The target is a transcriptional regulator.

Target sequence: MNPKIPTLTKAEEQVMQYLWTVKKGFLKDILEQFSTPKPHTNTVSTILKILIEKGYVNYTLQGRQHEYFPLISQKQYSGKSLSGLVENYFSGSYKNAVSFLVEKNELTVEDLELLLHELKNKR

Starting antibody Fv, with chains H: and L: each numbered sequentially: VH: EVQLVESGGGLVQPGGSLRLSCVASGFTIRKYEMNWVRQAPGKGLEWLSYIIPGGTFAYYADSVKGRFTISRDNAKNSMYLQMNSLRAEDTAVYYCVRFPLPFYLSSSSQILVSWGQGTLVTVSS VL: DIVMTQSPLSLPVTPGEPASISCRSSQSLLNLGNNYLDWYLQKPGQSPQLLIYLASNRASGVPDRFSGSGSGTDFTLKISRVEAEDVGVYYCMQNLQQSTFGQGTRLEIK

Modelled complex:
């Protein structure tokens, strides 16, 4: 399974939110998302380098400029995927998540059998 | 004048639910991270949750994760805290708070930091 | 989570004398040239109010007898001459990641 997504600082998260908004863009497109006073160009480029190292961002070359794009979607970061929900609320344990739902009568053994049959038939 | 006004507190039984509201005036919450912080009687401050300006990501303290849900409605200049499965230890004054974003700290920090007056939630049988 | 530890938790002070409050974080708060550490004062019956931001900057309207210092994991709030209006609970808070508060330091006049 994929390793845990590295934790972001609030500054790194802010740059990611702007990149998710523009979907892809050059440094100037990300800078335009900031309210005045805008940060220095070097500050944002340093954060983008950190985000590349953390596996959140990559880029393509468009002429001499880097066009940045997210590698981790906003939904993945927010934990709305099943793996994110398990990580955030059950410490990465799918067994604990399923056990909790069964203990709360929110999921029955019959439900699990139906889900298993559906998974085996899915292409 | 900048104000945050909480409402929706009250007495609720353990296991119950309650929804808190926070209405901002004097600024628009659209560009700001918004936060909930609580303080149990005679105790210290405990941060609970924040929600980013776009409303698509929220983060929660371990003590409330899975039970509380923060949301915002930028059109109504409002933020909410849905509290489910309430426990006696959730008894506290709940504050709506604006903390500054990192890149805007060069401005006057008093303009960028705002606390509401708080709303009391009592969870008791 | 970043744990914030304050000392002392109770601080009786004679008016006119200095006071000092320590705050220690479990991780460095230094990021991109700034220390993301704020100090708040909660006076009796009031909401918290900002005193110091980014470790050392006084918020608007805060008297110059208040000063903040430190970097990385160790931070200090100093009051050069305590006045009666300084009574309350002082909290340090980190805002590098999801905010966390110290336990609070209750300053009392003795």
């Amino acid at each position: 399974m994929n390793p845990k997504i590295p934790t972001l600082t609030k500054a790194e998260e802010q740059v990611m939110q702007y990149l998710w908004t523009v979907k892809k863009g050059f440094l100037k497109d990300i800078l335009e998302q900031f309210s005045t006073p805008k940060p220095h160009t070097n500050t944002v480029s340093t954060i983008l380098k950190i985000l590349i190292e953390k596996g959140y961002v990559n880029y393509t070359l468009q002429g001499r400029q880097h066009e940045y794009f997210p590698l981790i979607s906003q939904k993945q970061y927010s934990g709305k995927s099943l793996s994110g929900l398990v990580e955030n609320y059950f410490s990465g344990s799918y067994k604990n998540a399923v056990s909790f739902l069964v203990e709360k009568n929110e999921l029955t053994v019959e439900d699990l059998e139906l889900l298993l049959h559906e998974l085996k038939n899915k292409r | 004048e900048v104000q945050l006004v909480e409402s929706g507190g009250g007495l609720v039984q353990p296991g119950g639910s309650l929804r808190l509201s926070c209405v901002a005036s004097g600024f628009t919450i659209r560009k700001y991270e918004m936060n909930w912080v609580r303080q149990a009687p005679g105790k210290g401050l405990e941060w609970l949750s924040y929600i980013i300006p776009g409303g698509t990501f929220a983060y929660y303290a371990d003590s409330v994760k899975g039970r509380f849900t923060i949301s915002r409605d930028n059109a109504k200049n409002s933020m909410y805290l849905q509290m489910n499965s309430l426990r006696a230890e959730d008894t506290a004054v709940y504050y709506c708070v604006r903390f500054p974003l990192p890149f805007y700290l060069s401005s006057s920090s008093q303009i960028l930091v705002s606390w509401g007056q708080g709303t009391l939630v009592t969870v008791s049988s | 989570d970043i744990v914030m530890t304050q000392s002392p938790l109770s601080l009786p002070v004679t008016p006119g004398e200095p006071a000092s409050i320590s705050c220690r974080s479990s991780q460095s708060l230094l990021n991109l040239g700034n220390n993301y550490l704020d100090w708040y004062l909660q006076k009796p019956g009031q909401s918290p109010q900002l005193l110091i931001y980014l470790a050392s900057n006084r918020a608007s309207g805060v008297p110059d007898r208040f000063s903040g210092s430190g970097s990385g994991t160790d931070f200090t709030l100093k009051i050069s001459r305590v006045e009666a209006e300084d009574v309350g609970v002082y909290y340090c808070m980190q805002n590098l990641q999801q905010s966390t508060f110290g336990q609070g330091t209750r300053l009392e006049i003795k």

All structures and effects on binding described here were computed, not measured.

## Mutant 1: L:N31T and L:Q97V

Combining L:N31T in CDR-L1 with L:Q97V in CDR-L3 gave a predicted loss. L:N31 had only grazed target T9, and L:Q97 had brushed T7, L8 and K10. The mutant could not be placed reliably on the target, and the two changes could not be judged separately. The starting design remained the parent sequence.

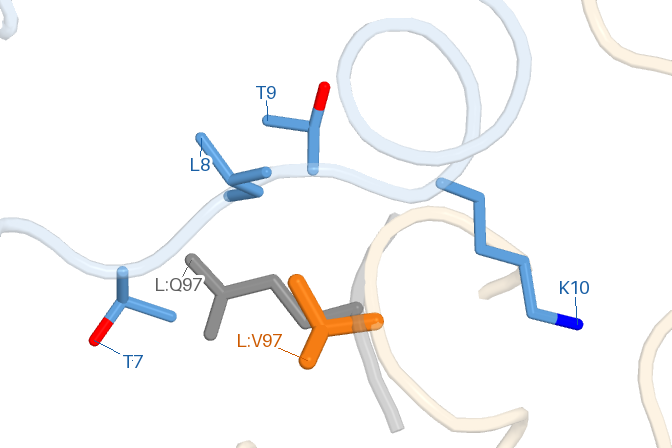
L:Q97V beside target T7, L8, T9 and K10, with the old side chain gray, the new one orange and target residues blue. Here and below, any dashes link polar atoms that lie close in one sampled model; only those that persist from model to model count as bonds in the text.

## Mutant 2: H:I52F

With H:I52F in CDR-H2, predicted affinity fell. The isoleucine had rested against Q17 on a target helix, whereas the phenylalanine mutant had no dependable binding geometry. A rigid ring may have been too bulky there.

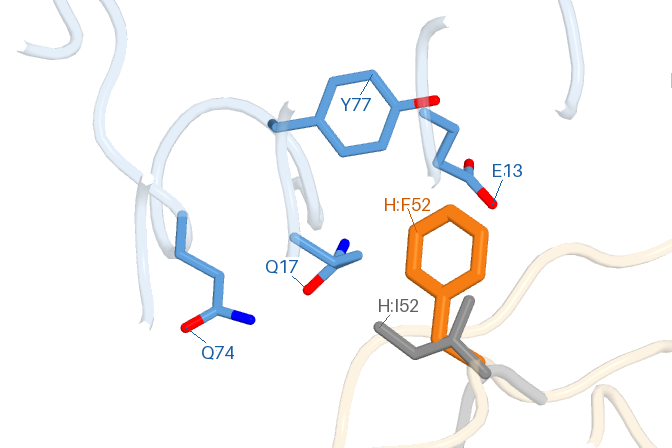
H:I52F laid onto the parent's pose, near target E13, Q17, Q74 and Y77.

## Mutant 3: H:F57Y

H:F57Y, also in CDR-H2, underperformed in silico. The phenylalanine had lain against target E13, Y77 and S78, and adding a hydroxyl left the pose uncertain. The site may have had little tolerance for a larger or more polar ring.

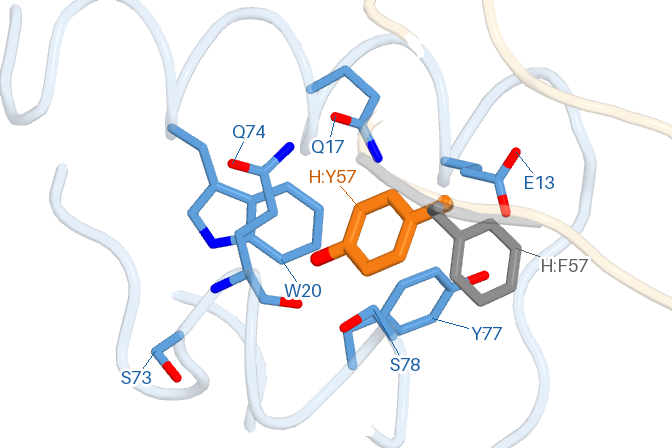
H:F57Y laid onto the parent's pose, with target residues including E13, Y77 and S78.

## Mutant 4: L:Q98Y

The CDR-L3 change L:Q98Y produced a predicted loss. The glutamine had made only glancing contact with target K10, and no trustworthy pose emerged with tyrosine. So faint a contact did not explain the result.

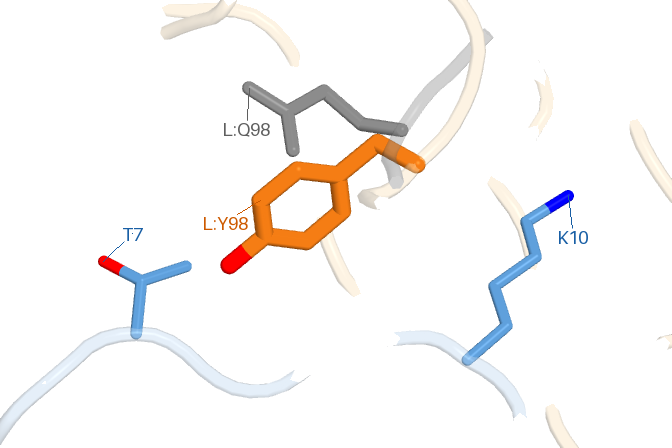
L:Q98Y near target T7 and K10.

## Mutant 5: L:N31Y

L:N31Y brought a large predicted gain. Where asparagine had hardly reached target T9, tyrosine packed against T9, E12 and I50 and formed a hydrogen bond with E12. Its length and polar tip probably let it engage a carboxylate that asparagine had missed. Elsewhere, L:N95 stopped packing against K10, and H:E33 came close to the similarly charged E13. This mutant became the parent sequence.

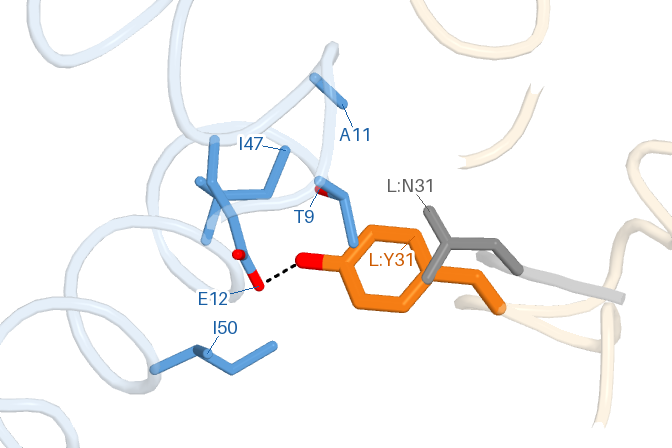
L:N31Y among target T9, A11, E12, I47 and I50.

## Mutant 6: L:Y31Q

After L:Y31Q, predicted affinity was essentially unchanged. Glutamine gave up the packing on target E12 and I50, but kept the E12 hydrogen bond and both packed against and hydrogen-bonded to T9. L:L32 also picked up T46, and H:E33 no longer crowded E13. Reaching E12 with a hydrogen-bond donor therefore seemed more important than having a ring. The parent sequence kept tyrosine.

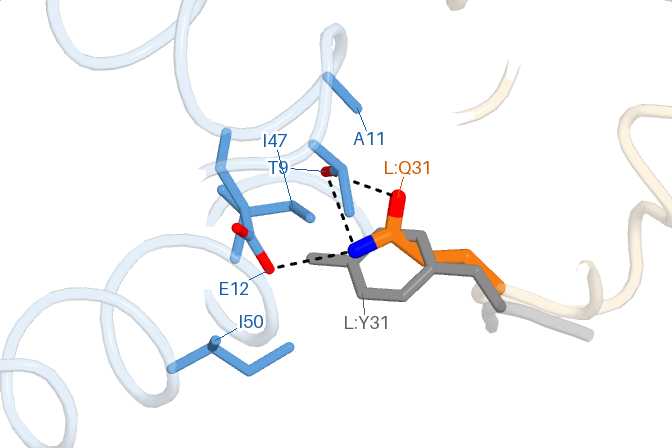
L:Y31Q with target T9, A11, E12, I47 and I50.

## Mutant 7: H:Y104D

H:Y104D in CDR-H3 was neutral in silico. Tyrosine had leaned on S35 in a target loop, while aspartate made no lasting contact, which suggested that this packing contributed little. The change was not kept.

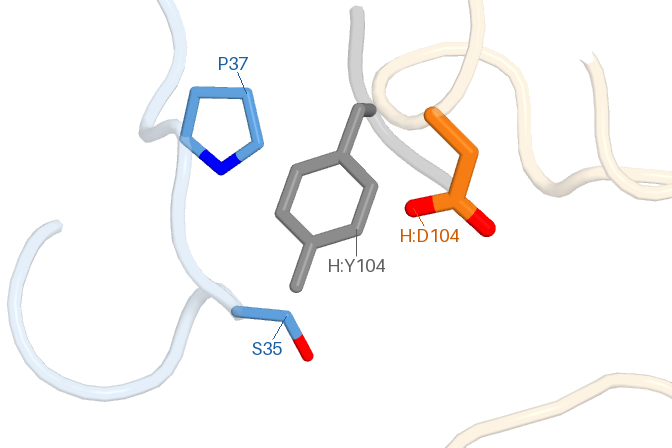
H:Y104D near target S35 and P37.

## Mutant 8: L:L96F

Predicted affinity fell sharply with L:L96F in CDR-L3. Both side chains packed against target T9, and the main-chain hydrogen bond with K10 survived. L:Y31 even gained contact with A11, and L:L32 with T46. The contacts thus offered no explanation, although the larger ring may have strained the loop.

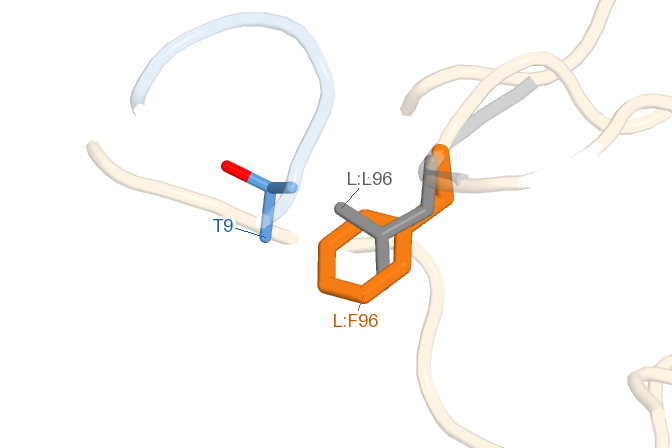
L:L96F beside target T9.

## Mutant 9: L:Y31I

L:Y31I caused a large predicted loss. Tyrosine had covered target T9, E12 and I50, but with isoleucine the model found no convincing arrangement of the complex. Unlike tyrosine and glutamine, this short, branched side chain could not donate a hydrogen bond to E12, a plausible cause of the loss.

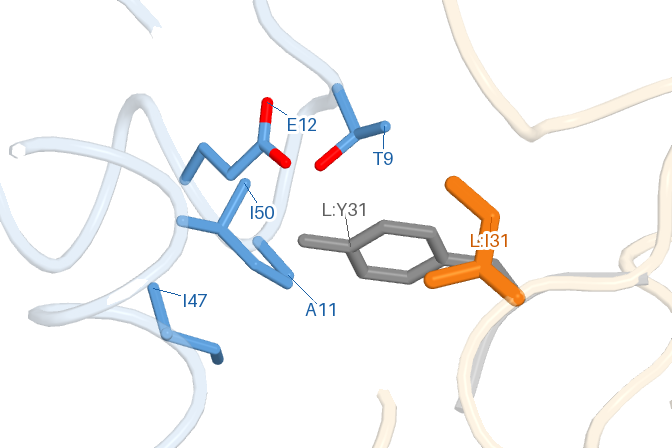
L:Y31I laid onto the parent's pose, with target T9, A11, E12, I47 and I50.

## Mutant 10: L:S99D

L:S99D in CDR-L3 left predicted affinity about level. Serine had only skimmed target K10, and aspartate formed a salt bridge with it. However, the pose shifted and L:N95 lost its hydrogen bond to the same lysine, so one polar interaction may simply have replaced another. Serine stayed in the parent sequence.

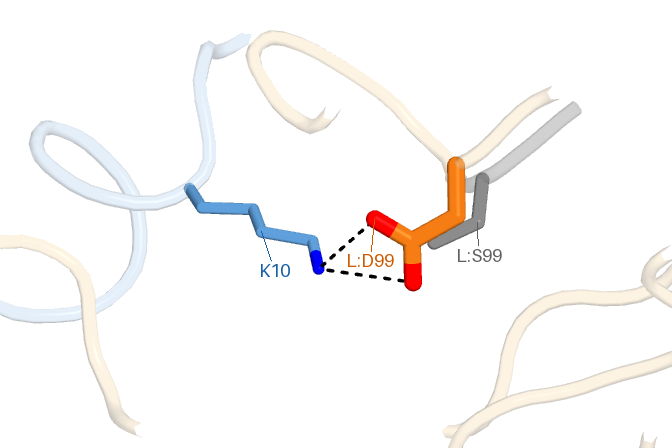
L:S99D next to target K10.

## Mutant 11: H:L101P and H:L105P

The double CDR-H3 mutant H:L101P with H:L105P outperformed the parent sequence in silico. Neither position held a consistent target contact just before or after the change, and the new packing lay elsewhere, between framework H:K65 and target Y89. Proline restricts the backbone and may have favored a useful loop shape, but neither change could be credited alone. Both were carried forward.

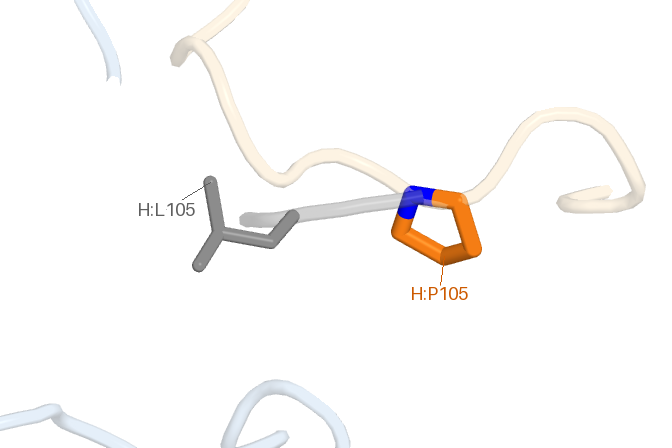
H:L105P with the previous binder laid onto the new pose, and no target residue near enough to draw.

## Mutant 12: H:E33Y

Introducing H:E33Y in CDR-H1 lowered predicted affinity. Glutamate had packed against target K10 and formed a salt bridge with it, despite sitting near the acidic E13. Tyrosine packed against both and hydrogen-bonded to E13 and the K10 backbone, while L:S99 gained a hydrogen bond to K10. These neutral interactions apparently did not make up for the lost charge pair, so glutamate was retained.

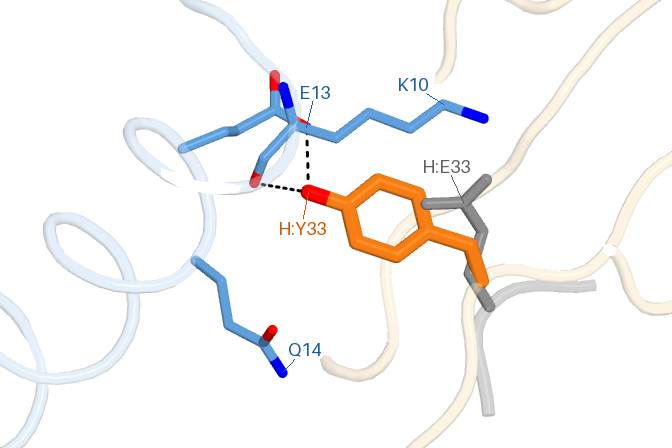
H:E33Y with target K10, E13 and Q14.

## Mutant 13: H:F103I

With H:F103I in CDR-H3, predicted affinity rose. Phenylalanine had occupied a largely hydrophobic patch formed by target A11, Q14, V15, F34, P39, T43 and I47, and isoleucine kept all but V15 and T43. Meanwhile, H:S106 gained packing on P39 and hydrogen bonding to the K38 backbone. H:E33 lost its close approach to E13, and H:Y59 its packing on Y77. The smaller side chain may have let CDR-H3 settle against the target loop. This mutant became the parent sequence.

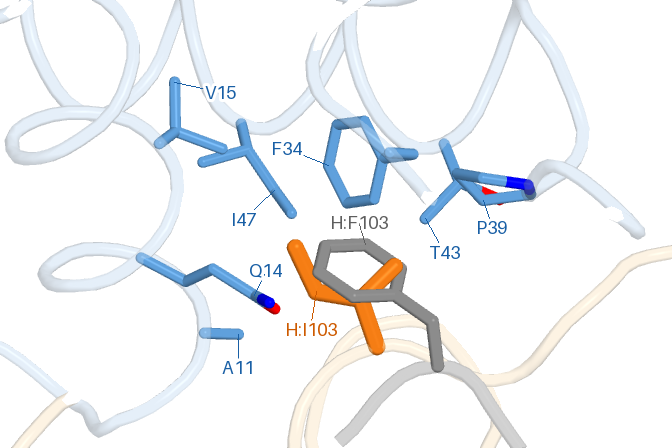
H:F103I among target A11, Q14, V15, F34, P39, T43 and I47.

## Mutant 14: H:N35W

A predicted loss followed H:N35W in CDR-H1. Tryptophan, like asparagine, scarcely met target K10. H:Y59 regained packing on Y77 and the H:I103 backbone hydrogen-bonded to Q14, but the H:T56 hydrogen bond to Q74 and the L:L32 packing on T46 disappeared. The added bulk probably disturbed the surrounding loops, and it was not kept.

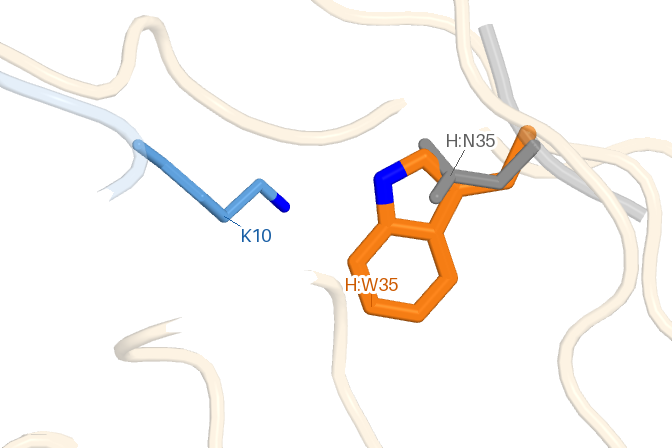
H:N35W near target K10.

## Mutant 15: H:F57W and L:Y31A

H:F57W together with L:Y31A underperformed in silico. Tryptophan packed against target Y77 and S78 as phenylalanine had, whereas alanine lost the packing on T9, E12 and I50 and the hydrogen bond to E12. That fitted the earlier results at L:31, although a cost from the larger ring could not be excluded.

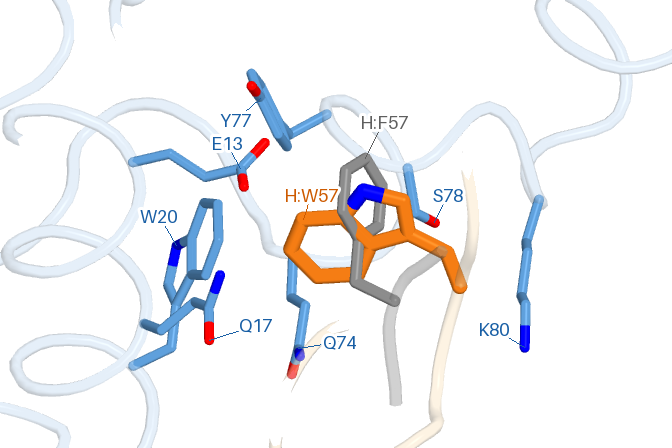
H:F57W with target residues including Y77 and S78.

## What the predictions favored

The best design was mutant 13, carrying L:N31Y, H:L101P, H:L105P and H:F103I. It showed a large predicted gain over the start and a confidently modelled interface.

Final sequence: VH: EVQLVESGGGLVQPGGSLRLSCVASGFTIRKYEMNWVRQAPGKGLEWLSYIIPGGTFAYYADSVKGRFTISRDNAKNSMYLQMNSLRAEDTAVYYCVRFPPPIYPSSSSQILVSWGQGTLVTVSS VL: DIVMTQSPLSLPVTPGEPASISCRSSQSLLYLGNNYLDWYLQKPGQSPQLLIYLASNRASGVPDRFSGSGSGTDFTLKISRVEAEDVGVYYCMQNLQQSTFGQGTRLEIK

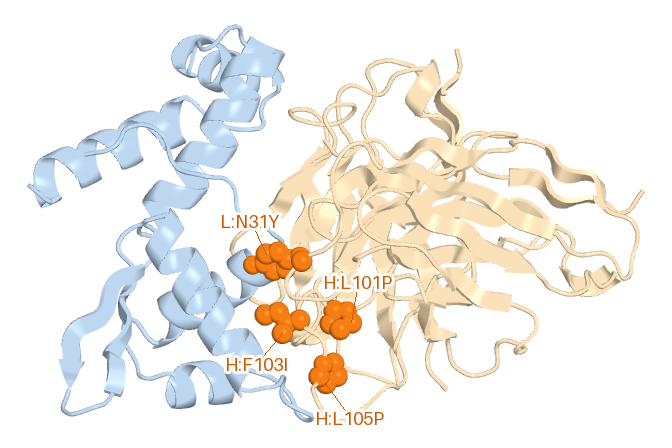
The final complex, with the target pale blue, the binder pale orange and the changed side chains as orange spheres.

The modelled interface centered on the target helix beginning at K10. The predictions favored an acidic H:E33 opposite that lysine, supported by hydrogen bonds from L:N95, L:S99 and the L:L96 backbone. Target E12 was best served by a long hydrogen-bond donor at L:31, either tyrosine or glutamine, while E13 took hydrogen bonds from H:Y50 and H:Y59.

On the patch around target A11, F34, P39 and I47, the predictions preferred isoleucine to phenylalanine at H:103. They also favored the proline pair at H:101 and H:105. In the final model, H:P105 lay against P37 and H:S106 bonded to the K38 backbone. H:I52 on Q17 and H:F57 on Y77 and S78 were best left as they were.

The predictions argued against a short nonpolar residue at L:31, against replacing H:E33 with tyrosine, and against introducing aromatic bulk at H:35, H:52, L:96 or L:98. An extra salt bridge to K10 brought no computed benefit, and the best models paired well-placed polar groups with side chains no larger than the site appeared to need.